# Side-chain replacements in a minibinder against an archaeal cofactor biosynthesis protein

The target was an archaeal dinitrogenase iron-molybdenum cofactor biosynthesis protein, or possibly one domain of it.

Target sequence: MKKIAFPVNDQKGIDGTISGHFGAAKYFFLVDVDEQSRDVKDQSFIDNPPHSLGGCMMPVRLLAENGANMLVVGGIGMRPLMGFRQAGITVMHNSNPDVTIGALVKDLDKLPIIDQSTCGGH

Starting binder, 82 residues: SEKMMKFFDLWFKLWKELQEYVKKNAGDDPEKYEKVVDKFLDEKFEEIIKELEKAGFKNPKAAAEFFADFLKEDALDFLENQ

A model of the two together, with the target as the first chain:
Amino acid sequence: MKKIAFPVNDQKGIDGTISGHFGAAKYFFLVDVDEQSRDVKDQSFIDNPPHSLGGCMMPVRLLAENGANMLVVGGIGMRPLMGFRQAGITVMHNSNPDVTIGALVKDLDKLPIIDQSTCGGH
Amino acid sequence: SEKMMKFFDLWFKLWKELQEYVKKNAGDDPEKYEKVVDKFLDEKFEEIIKELEKAGFKNPKAAAEFFADFLKEDALDFLENQ
Repeated sequence: MKKIAFPVNDQKGIDGTISGHFGAAKYFFLVDVDEQSRDVKDQSFIDNPPHSLGGCMMPVRLLAENGANMLVVGGIGMRPLMGFRQAGITVMHNSNPDVTIGALVKDLDKLPIIDQSTCGGH
Repeated sequence: SEKMMKFFDLWFKLWKELQEYVKKNAGDDPEKYEKVVDKFLDEKFEEIIKELEKAGFKNPKAAAEFFADFLKEDALDFLENQ
């Protein structure tokens, strides 16, 4: 069982798409997935709090406290990426803004892991 | 992990204290931000070491250097872009 986080600007769930801007997303959509069957076992939304309260560590702490194992983003800055790595959260890259979250879950193994090279700066 | 939760608790505590310290000692003058942030972190460095040692970091001085560098860079980015 894996808990996967998706930055989103609406609450369309698995029919929605991820936000292109990880840090500016209104919510994180959390999906519990059976890794073998790819069945969605649970889903929820959490608010993305303002960075004024703790900078780039706000989303890192939020997702760690909610038990996220993975995060799928269109882009991410180096500082939050290092934070997620230290928290044990694997960060995956999705290059297609039109793909649904449901499709991303089904093809999760095809998403590349971001470990350092896609820093866009934030 | 409990170690990372203690790291976060320290981070958010010091972030808040740093914002207040900058407001008091630099106001809205960006030319002062780095010097004031450096002074705050220098004054807090021993506390950071001690708290990270309590949290279970095996090399608390190195962890404190990482923590302080990261907090400085993140705080300066925030202050300069608001």

The target site comprised a Gly54–Gly55–Cys56 loop and helical residues from His51 to Glu65 and from Arg79 to Ala87. The binder met it with helices 1 and 3. All structures and effects on binding were computed, not measured.

## Trial 1: F8Q and D74F

Phe8, in helix 1, lay against target Val60 and Arg61. Asp74, in helix 3, touched target Gly55 and Cys56 and hydrogen-bonded to the Cys56 backbone. Replacing them with glutamine and phenylalanine gave a variant that ranked worse than the start. No reliable binding mode emerged, perhaps because both a nonpolar contact and a hydrogen bond were sacrificed.

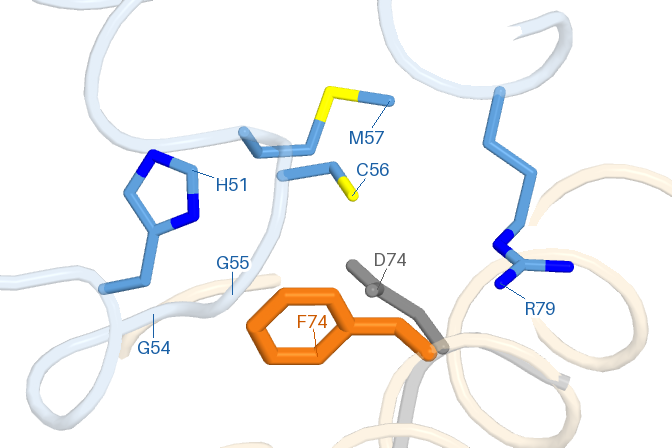
D74F overlaid on the earlier pose near target Gly55 and Cys56, with the old side chain gray, the new one orange and target residues blue. Dashes in these pictures mark polar contacts in a single prediction; the description keeps to bonds found in a majority of the models.

## Trial 2: F8I and D77L

Phe8 became isoleucine, while leucine replaced Asp77, the helix 3 salt-bridge partner of target Arg79. This pair underperformed in silico. Its placement was uncertain, but isoleucine offers less surface than phenylalanine, and leucine cannot form a salt bridge.

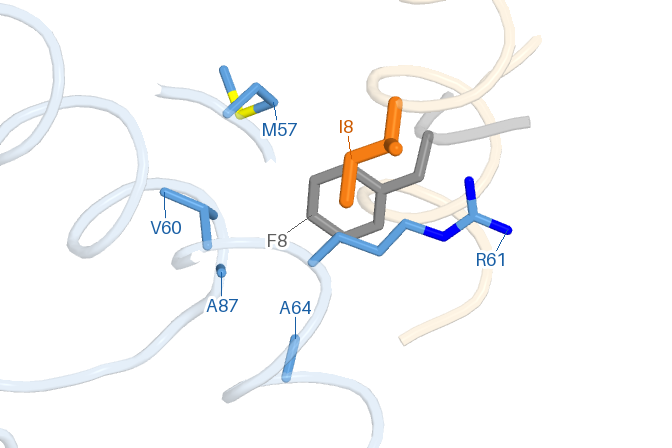
F8I beside target Met57, Val60 and Arg61.

## Trial 3: F12I and F70M

Phe12, in helix 1, contacted target Leu53, Gly54, Met57, Met58 and Arg61; Phe70, in helix 3, covered target Arg79 and Met82. Exchanging them for isoleucine and methionine was expected to enhance affinity greatly, and this became the best design so far.

Ile12 retained Gly54, Met58 and Arg61, and Met70 kept the old ring's partners. Binder Phe8 now also reached target Met57 and Gly83. Removing bulky rings may have let the helices settle more snugly, although neither replacement could be credited alone.

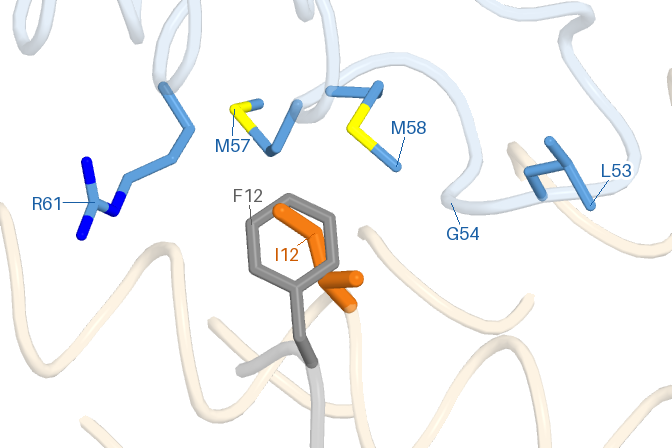
F12I among target Gly54, Met58 and Arg61.

## Trial 4: E73Q and D74L

Glu73, in helix 3, rested on target Arg79. Asp74 by now touched Arg79 too, and hydrogen-bonded to target His51 as well as the Cys56 backbone. With glutamine and leucine in their places, the design ranked far worse. It had no dependable pose, plausibly because leucine cannot reproduce aspartate's hydrogen bonds.

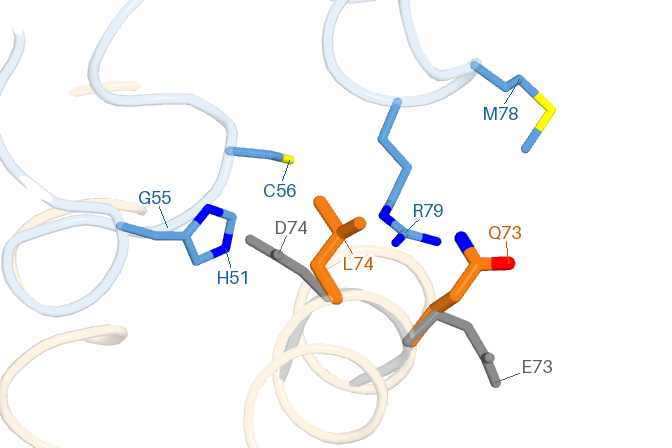
D74L and E73Q overlaid on the earlier pose near target His51, Cys56 and Arg79.

## Trial 5: D42N

Asp42, in helix 2, had no persistent target contact and was changed to asparagine. The ranking was essentially unchanged, and the replacement was not kept. Asn42 also stayed clear of the target, so this charge seemed to matter little.

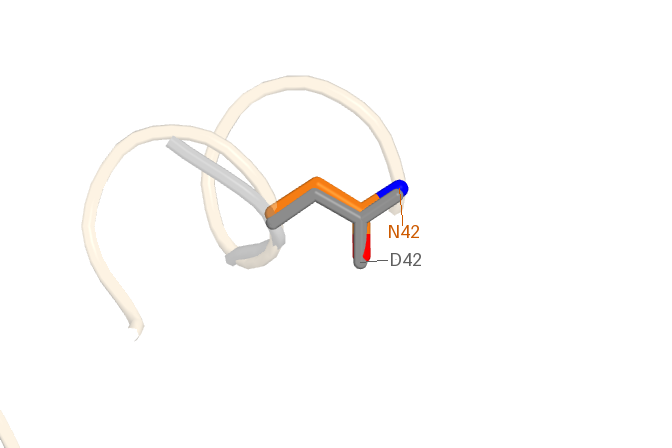
D42N, with no target residue near enough to draw.

## Trial 6: E73G

Glycine removed the Glu73 side chain that leaned on target Arg79. The variant outperformed the best design so far in silico and took its place. Gly73 only grazed Arg79, and binder Asp74 lost contact with it. The glutamate was evidently dispensable, but the contacts did not explain the gain.

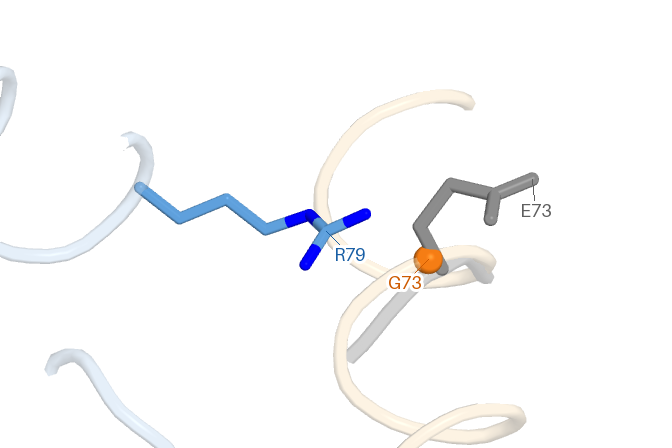
E73G beside target Arg79.

## Trial 7: Q19D and F66H

Aspartate replaced Gln19, which brushed target Ser52 from helix 1, and histidine replaced Phe66, which lay on target Met82 from helix 3. Together they were expected to reduce affinity. Asp19 made no lasting contact, and His66 scarcely reached Met82. A smaller, polar ring probably suited that methionine less well.

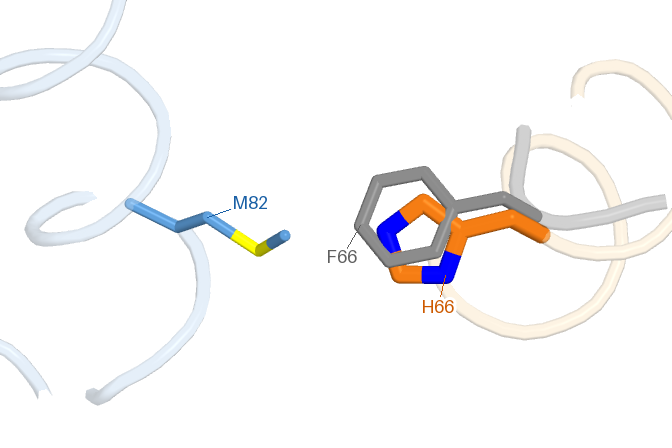
F66H near target Met82.

## Trial 8: M4R

Met4, early in helix 1, sat against target Gln86 and was changed to arginine. The design ranked far worse. Arg4 nevertheless touched Gln86 and Ala87 and hydrogen-bonded to the Gln86 backbone, while binder Met5 lost target Ala64. The long, charged side chain may have cost more to accommodate than its new contacts repaid.

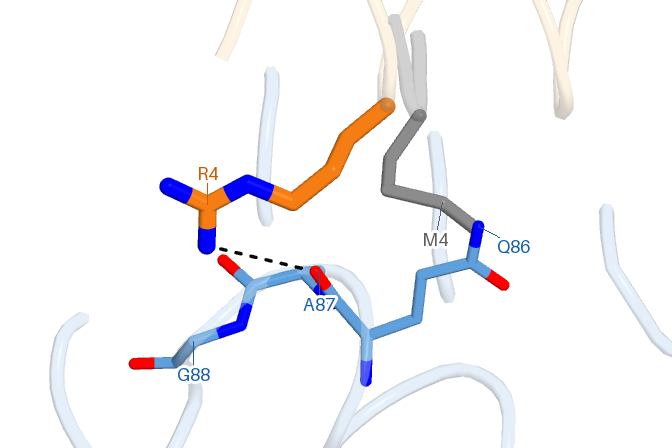
M4R beside target Gln86, Ala87 and Gly88.

## Trial 9: F8H and I12E

Phe8 now nestled among target Met57, Val60, Arg61, Gly83 and Ala87, and Ile12 met target Gly54, Met58 and Arg61. Histidine and glutamate at these positions underperformed severely in silico. The binder adopted another pose, in which neither held a steady contact. This largely nonpolar surface apparently disfavored the polar pair.

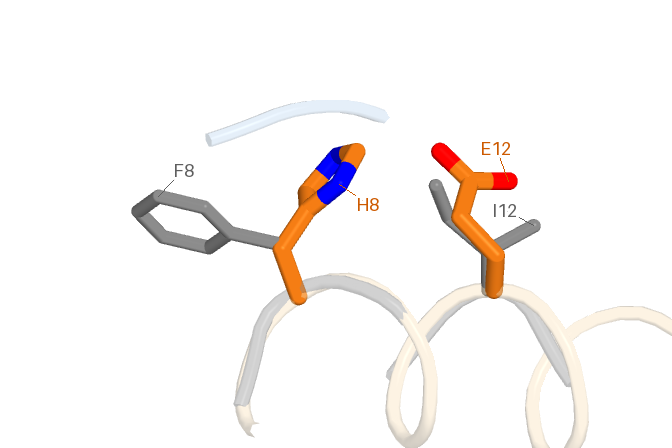
F8H and I12E, with the earlier binder overlaid on the new pose and no target residue near enough to draw.

## Trial 10: F8Y and D9S

Tyrosine added a hydroxyl to the Phe8 ring, and serine replaced neighboring Asp9, which formed a salt bridge with target Arg61. A large loss of affinity was predicted. Tyr8 preserved the ring's contacts and hydrogen-bonded to the target Gly83 backbone, while Ser9 hydrogen-bonded to Arg61. Losing the charge pair, burying a hydroxyl, or both could have been responsible.

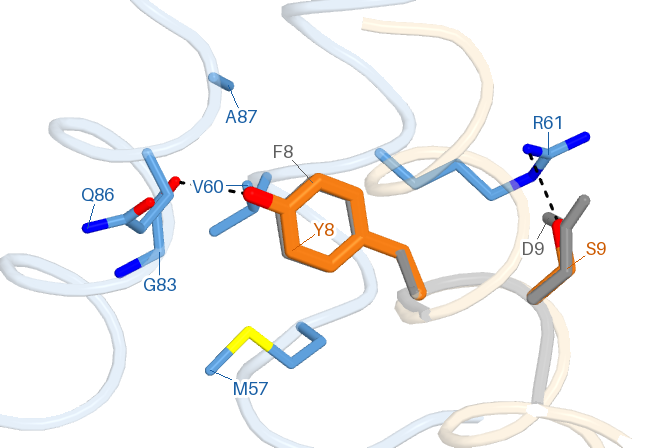
F8Y and D9S near target Met57, Arg61 and Gly83.

## Trial 11: M4Q and D74E

Met4, on target Gln86, became glutamine, and Asp74, bonded to target His51 and Cys56, was lengthened to glutamate. The combination ranked far worse. Yet Gln4 still touched Gln86, and Glu74 kept the hydrogen bonds. Binder Lys16 did lose target Leu53, possibly reflecting a shift around the longer acid, but the contacts offered no clear explanation.

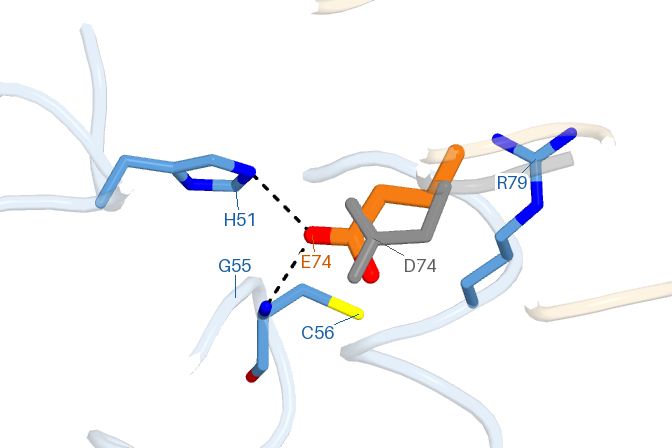
D74E among target His51, Gly55, Cys56 and Arg79.

## Trial 12: I12W and F66L

Tryptophan replaced Ile12 beside target Gly54, Met58 and Arg61, and leucine replaced Phe66 on target Met82. Affinity was expected to fall sharply. The complex could not be modelled with confidence; tryptophan may have crowded the space that isoleucine filled, while leucine offered less surface.

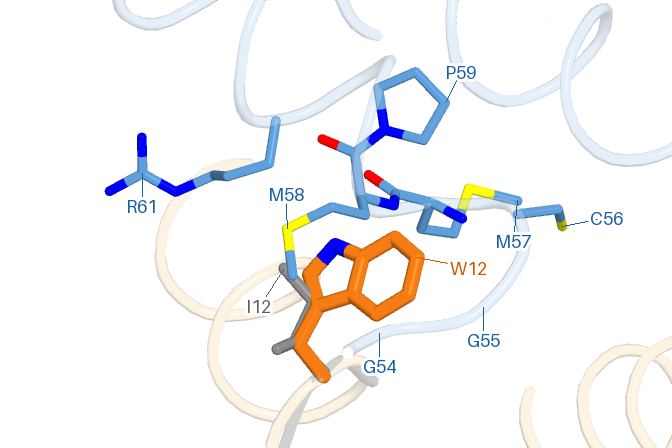
I12W overlaid on the earlier pose near target Gly54, Met58 and Arg61.

## Trial 13: D9E and Q19M

Asp9, paired with target Arg61, was extended to glutamate, and Gln19, at the edge of target Ser52, became methionine. This variant underperformed in silico. Glu9 maintained the salt bridge, Met19 found no stable partner, and binder Met5 lost target Ala64. Preserving the charge pair was not enough, though the cause remained unclear.

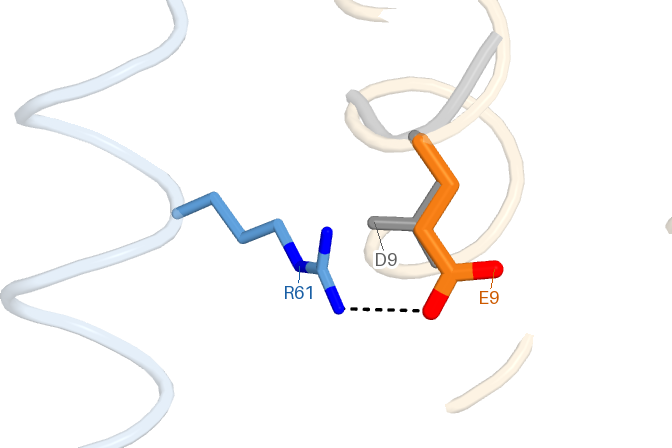
D9E beside target Arg61.

## Trial 14: M5I and F66Y

Met5, in helix 1, stretched across target Arg61, Ala64 and Glu65. It became isoleucine, while Phe66, on target Met82, became tyrosine. The result ranked far worse. Tyr66 kept Met82 and added a hydrogen bond to target Gln86, but Ile5 reached only Arg61, suggesting that methionine's length mattered.

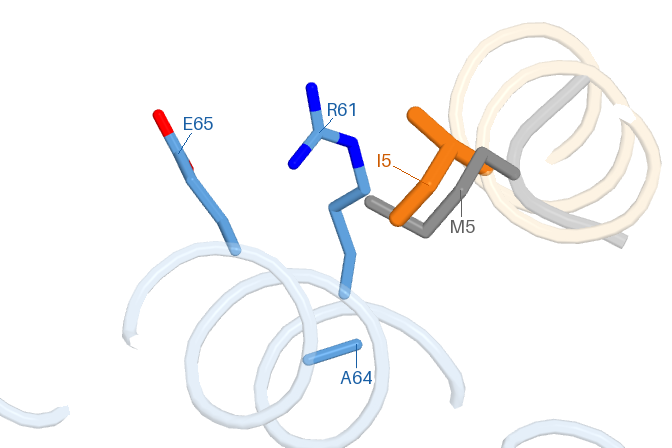
M5I near target Arg61, Ala64 and Glu65.

## Trial 15: D74T and F78Y

Threonine replaced Asp74 at the target's Gly55–Cys56 loop, and tyrosine replaced Phe78, which covered target His51 and Ser52 from helix 3. The pair was expected to reduce affinity substantially. Tyr78 retained its partners, whereas Thr74 touched only Gly55, and binder Phe8 lost target Gly83 and Ala87. The missing aspartate hydrogen bonds were a likely contributor.

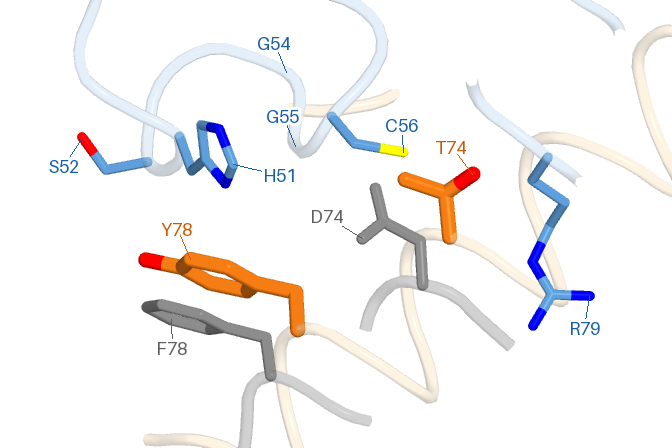
D74T and F78Y near target His51, Ser52, Gly55 and Cys56.

## Trial 16: M4N and W11Y

Met4, on target Gln86, became asparagine, and Trp11, lying against target Cys56 and Met57 from helix 1, became tyrosine. This design ranked better and became the best design so far.

Asn4 hydrogen-bonded to both the backbone and side chain of Gln86, which binder Phe7 and Phe8 now touched too. Tyr11 retained Met57. A short amide may have allowed a closer approach to Gln86 than arginine or glutamine had, but the smaller ring at position 11 could also have helped.

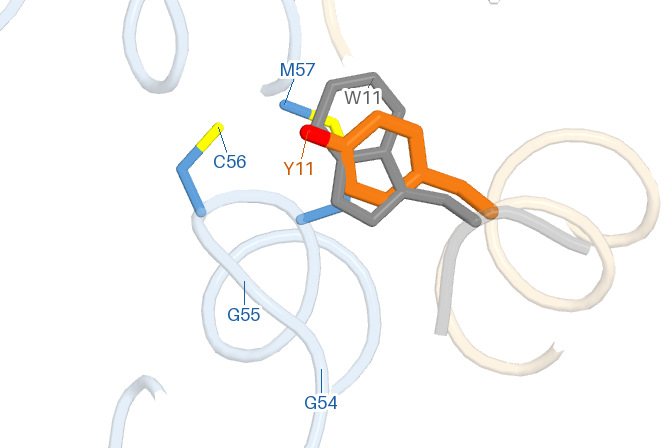
W11Y near target Cys56 and Met57.

## Trial 17: D74I and D77Y

Isoleucine replaced Asp74, bonded to target His51 and Cys56, and tyrosine replaced Asp77, paired with target Arg79. The variant underperformed by a wide margin in silico. No credible pose was found, consistent with stripping both acids from these polar partners.

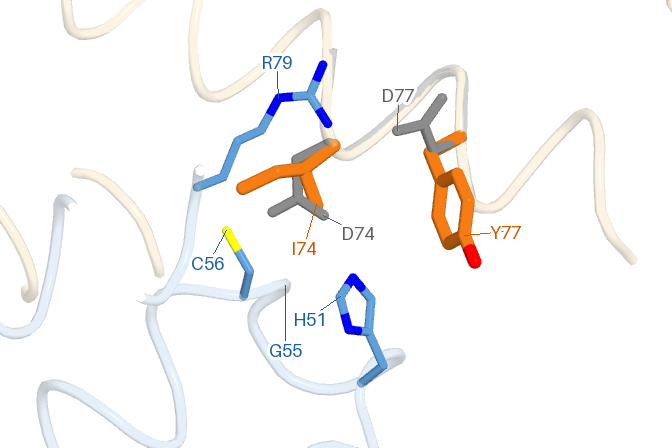
D74I and D77Y overlaid on the earlier pose near target His51, Cys56 and Arg79.

## The resulting design

The best design overall came from trial 16 and carried M4N, W11Y, F12I, F70M and E73G. It ranked far better than the start, with a confidently predicted interface.

Final sequence: SEKNMKFFDLYIKLWKELQEYVKKNAGDDPEKYEKVVDKFLDEKFEEIIKELEKAGFKNPKAAAEFFADMLKGDALDFLENQ

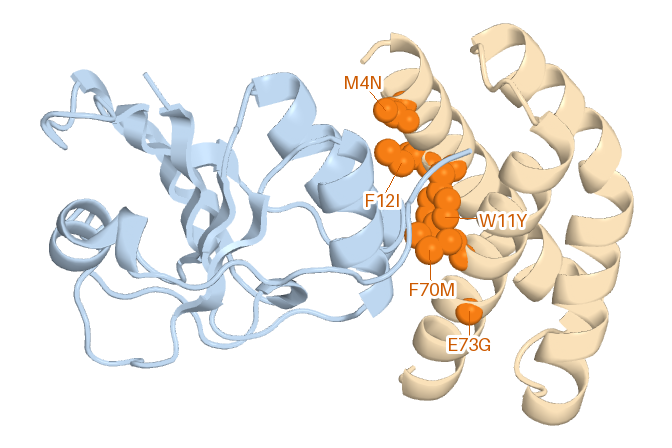
The final complex, with the target pale blue, the binder pale orange and side chains that differ from the start as orange spheres.

## What the target wants from a binder

On helix 1, the predictions favored nonpolar packing around target Met57–Arg61: phenylalanine at binder position 8, a compact isoleucine at 12 and a long methionine at 5. Tyr11 lay on target Met57, and Trp15 against target His51 and the glycine loop. Short polar residues flanked this core, with Asn4 bonding to target Gln86 and Asp9 to target Arg61.

On helix 3, they favored Phe66 and Met70 over target Met82, Phe78 against target His51 and Ser52, and glycine over glutamate at 73. Asp74 engaged target His51 and the Cys56 backbone, and Asp77 paired with target Arg79.

The predictions argued against arginine at binder position 4, polar residues at 8 and 12, tryptophan at 12, and any tested replacement of Phe66, Asp74 or Asp77. Except for arginine at 4, these warnings rest on paired changes, so individual blame is uncertain. Added hydrogen bonds alone did not ensure better predicted affinity.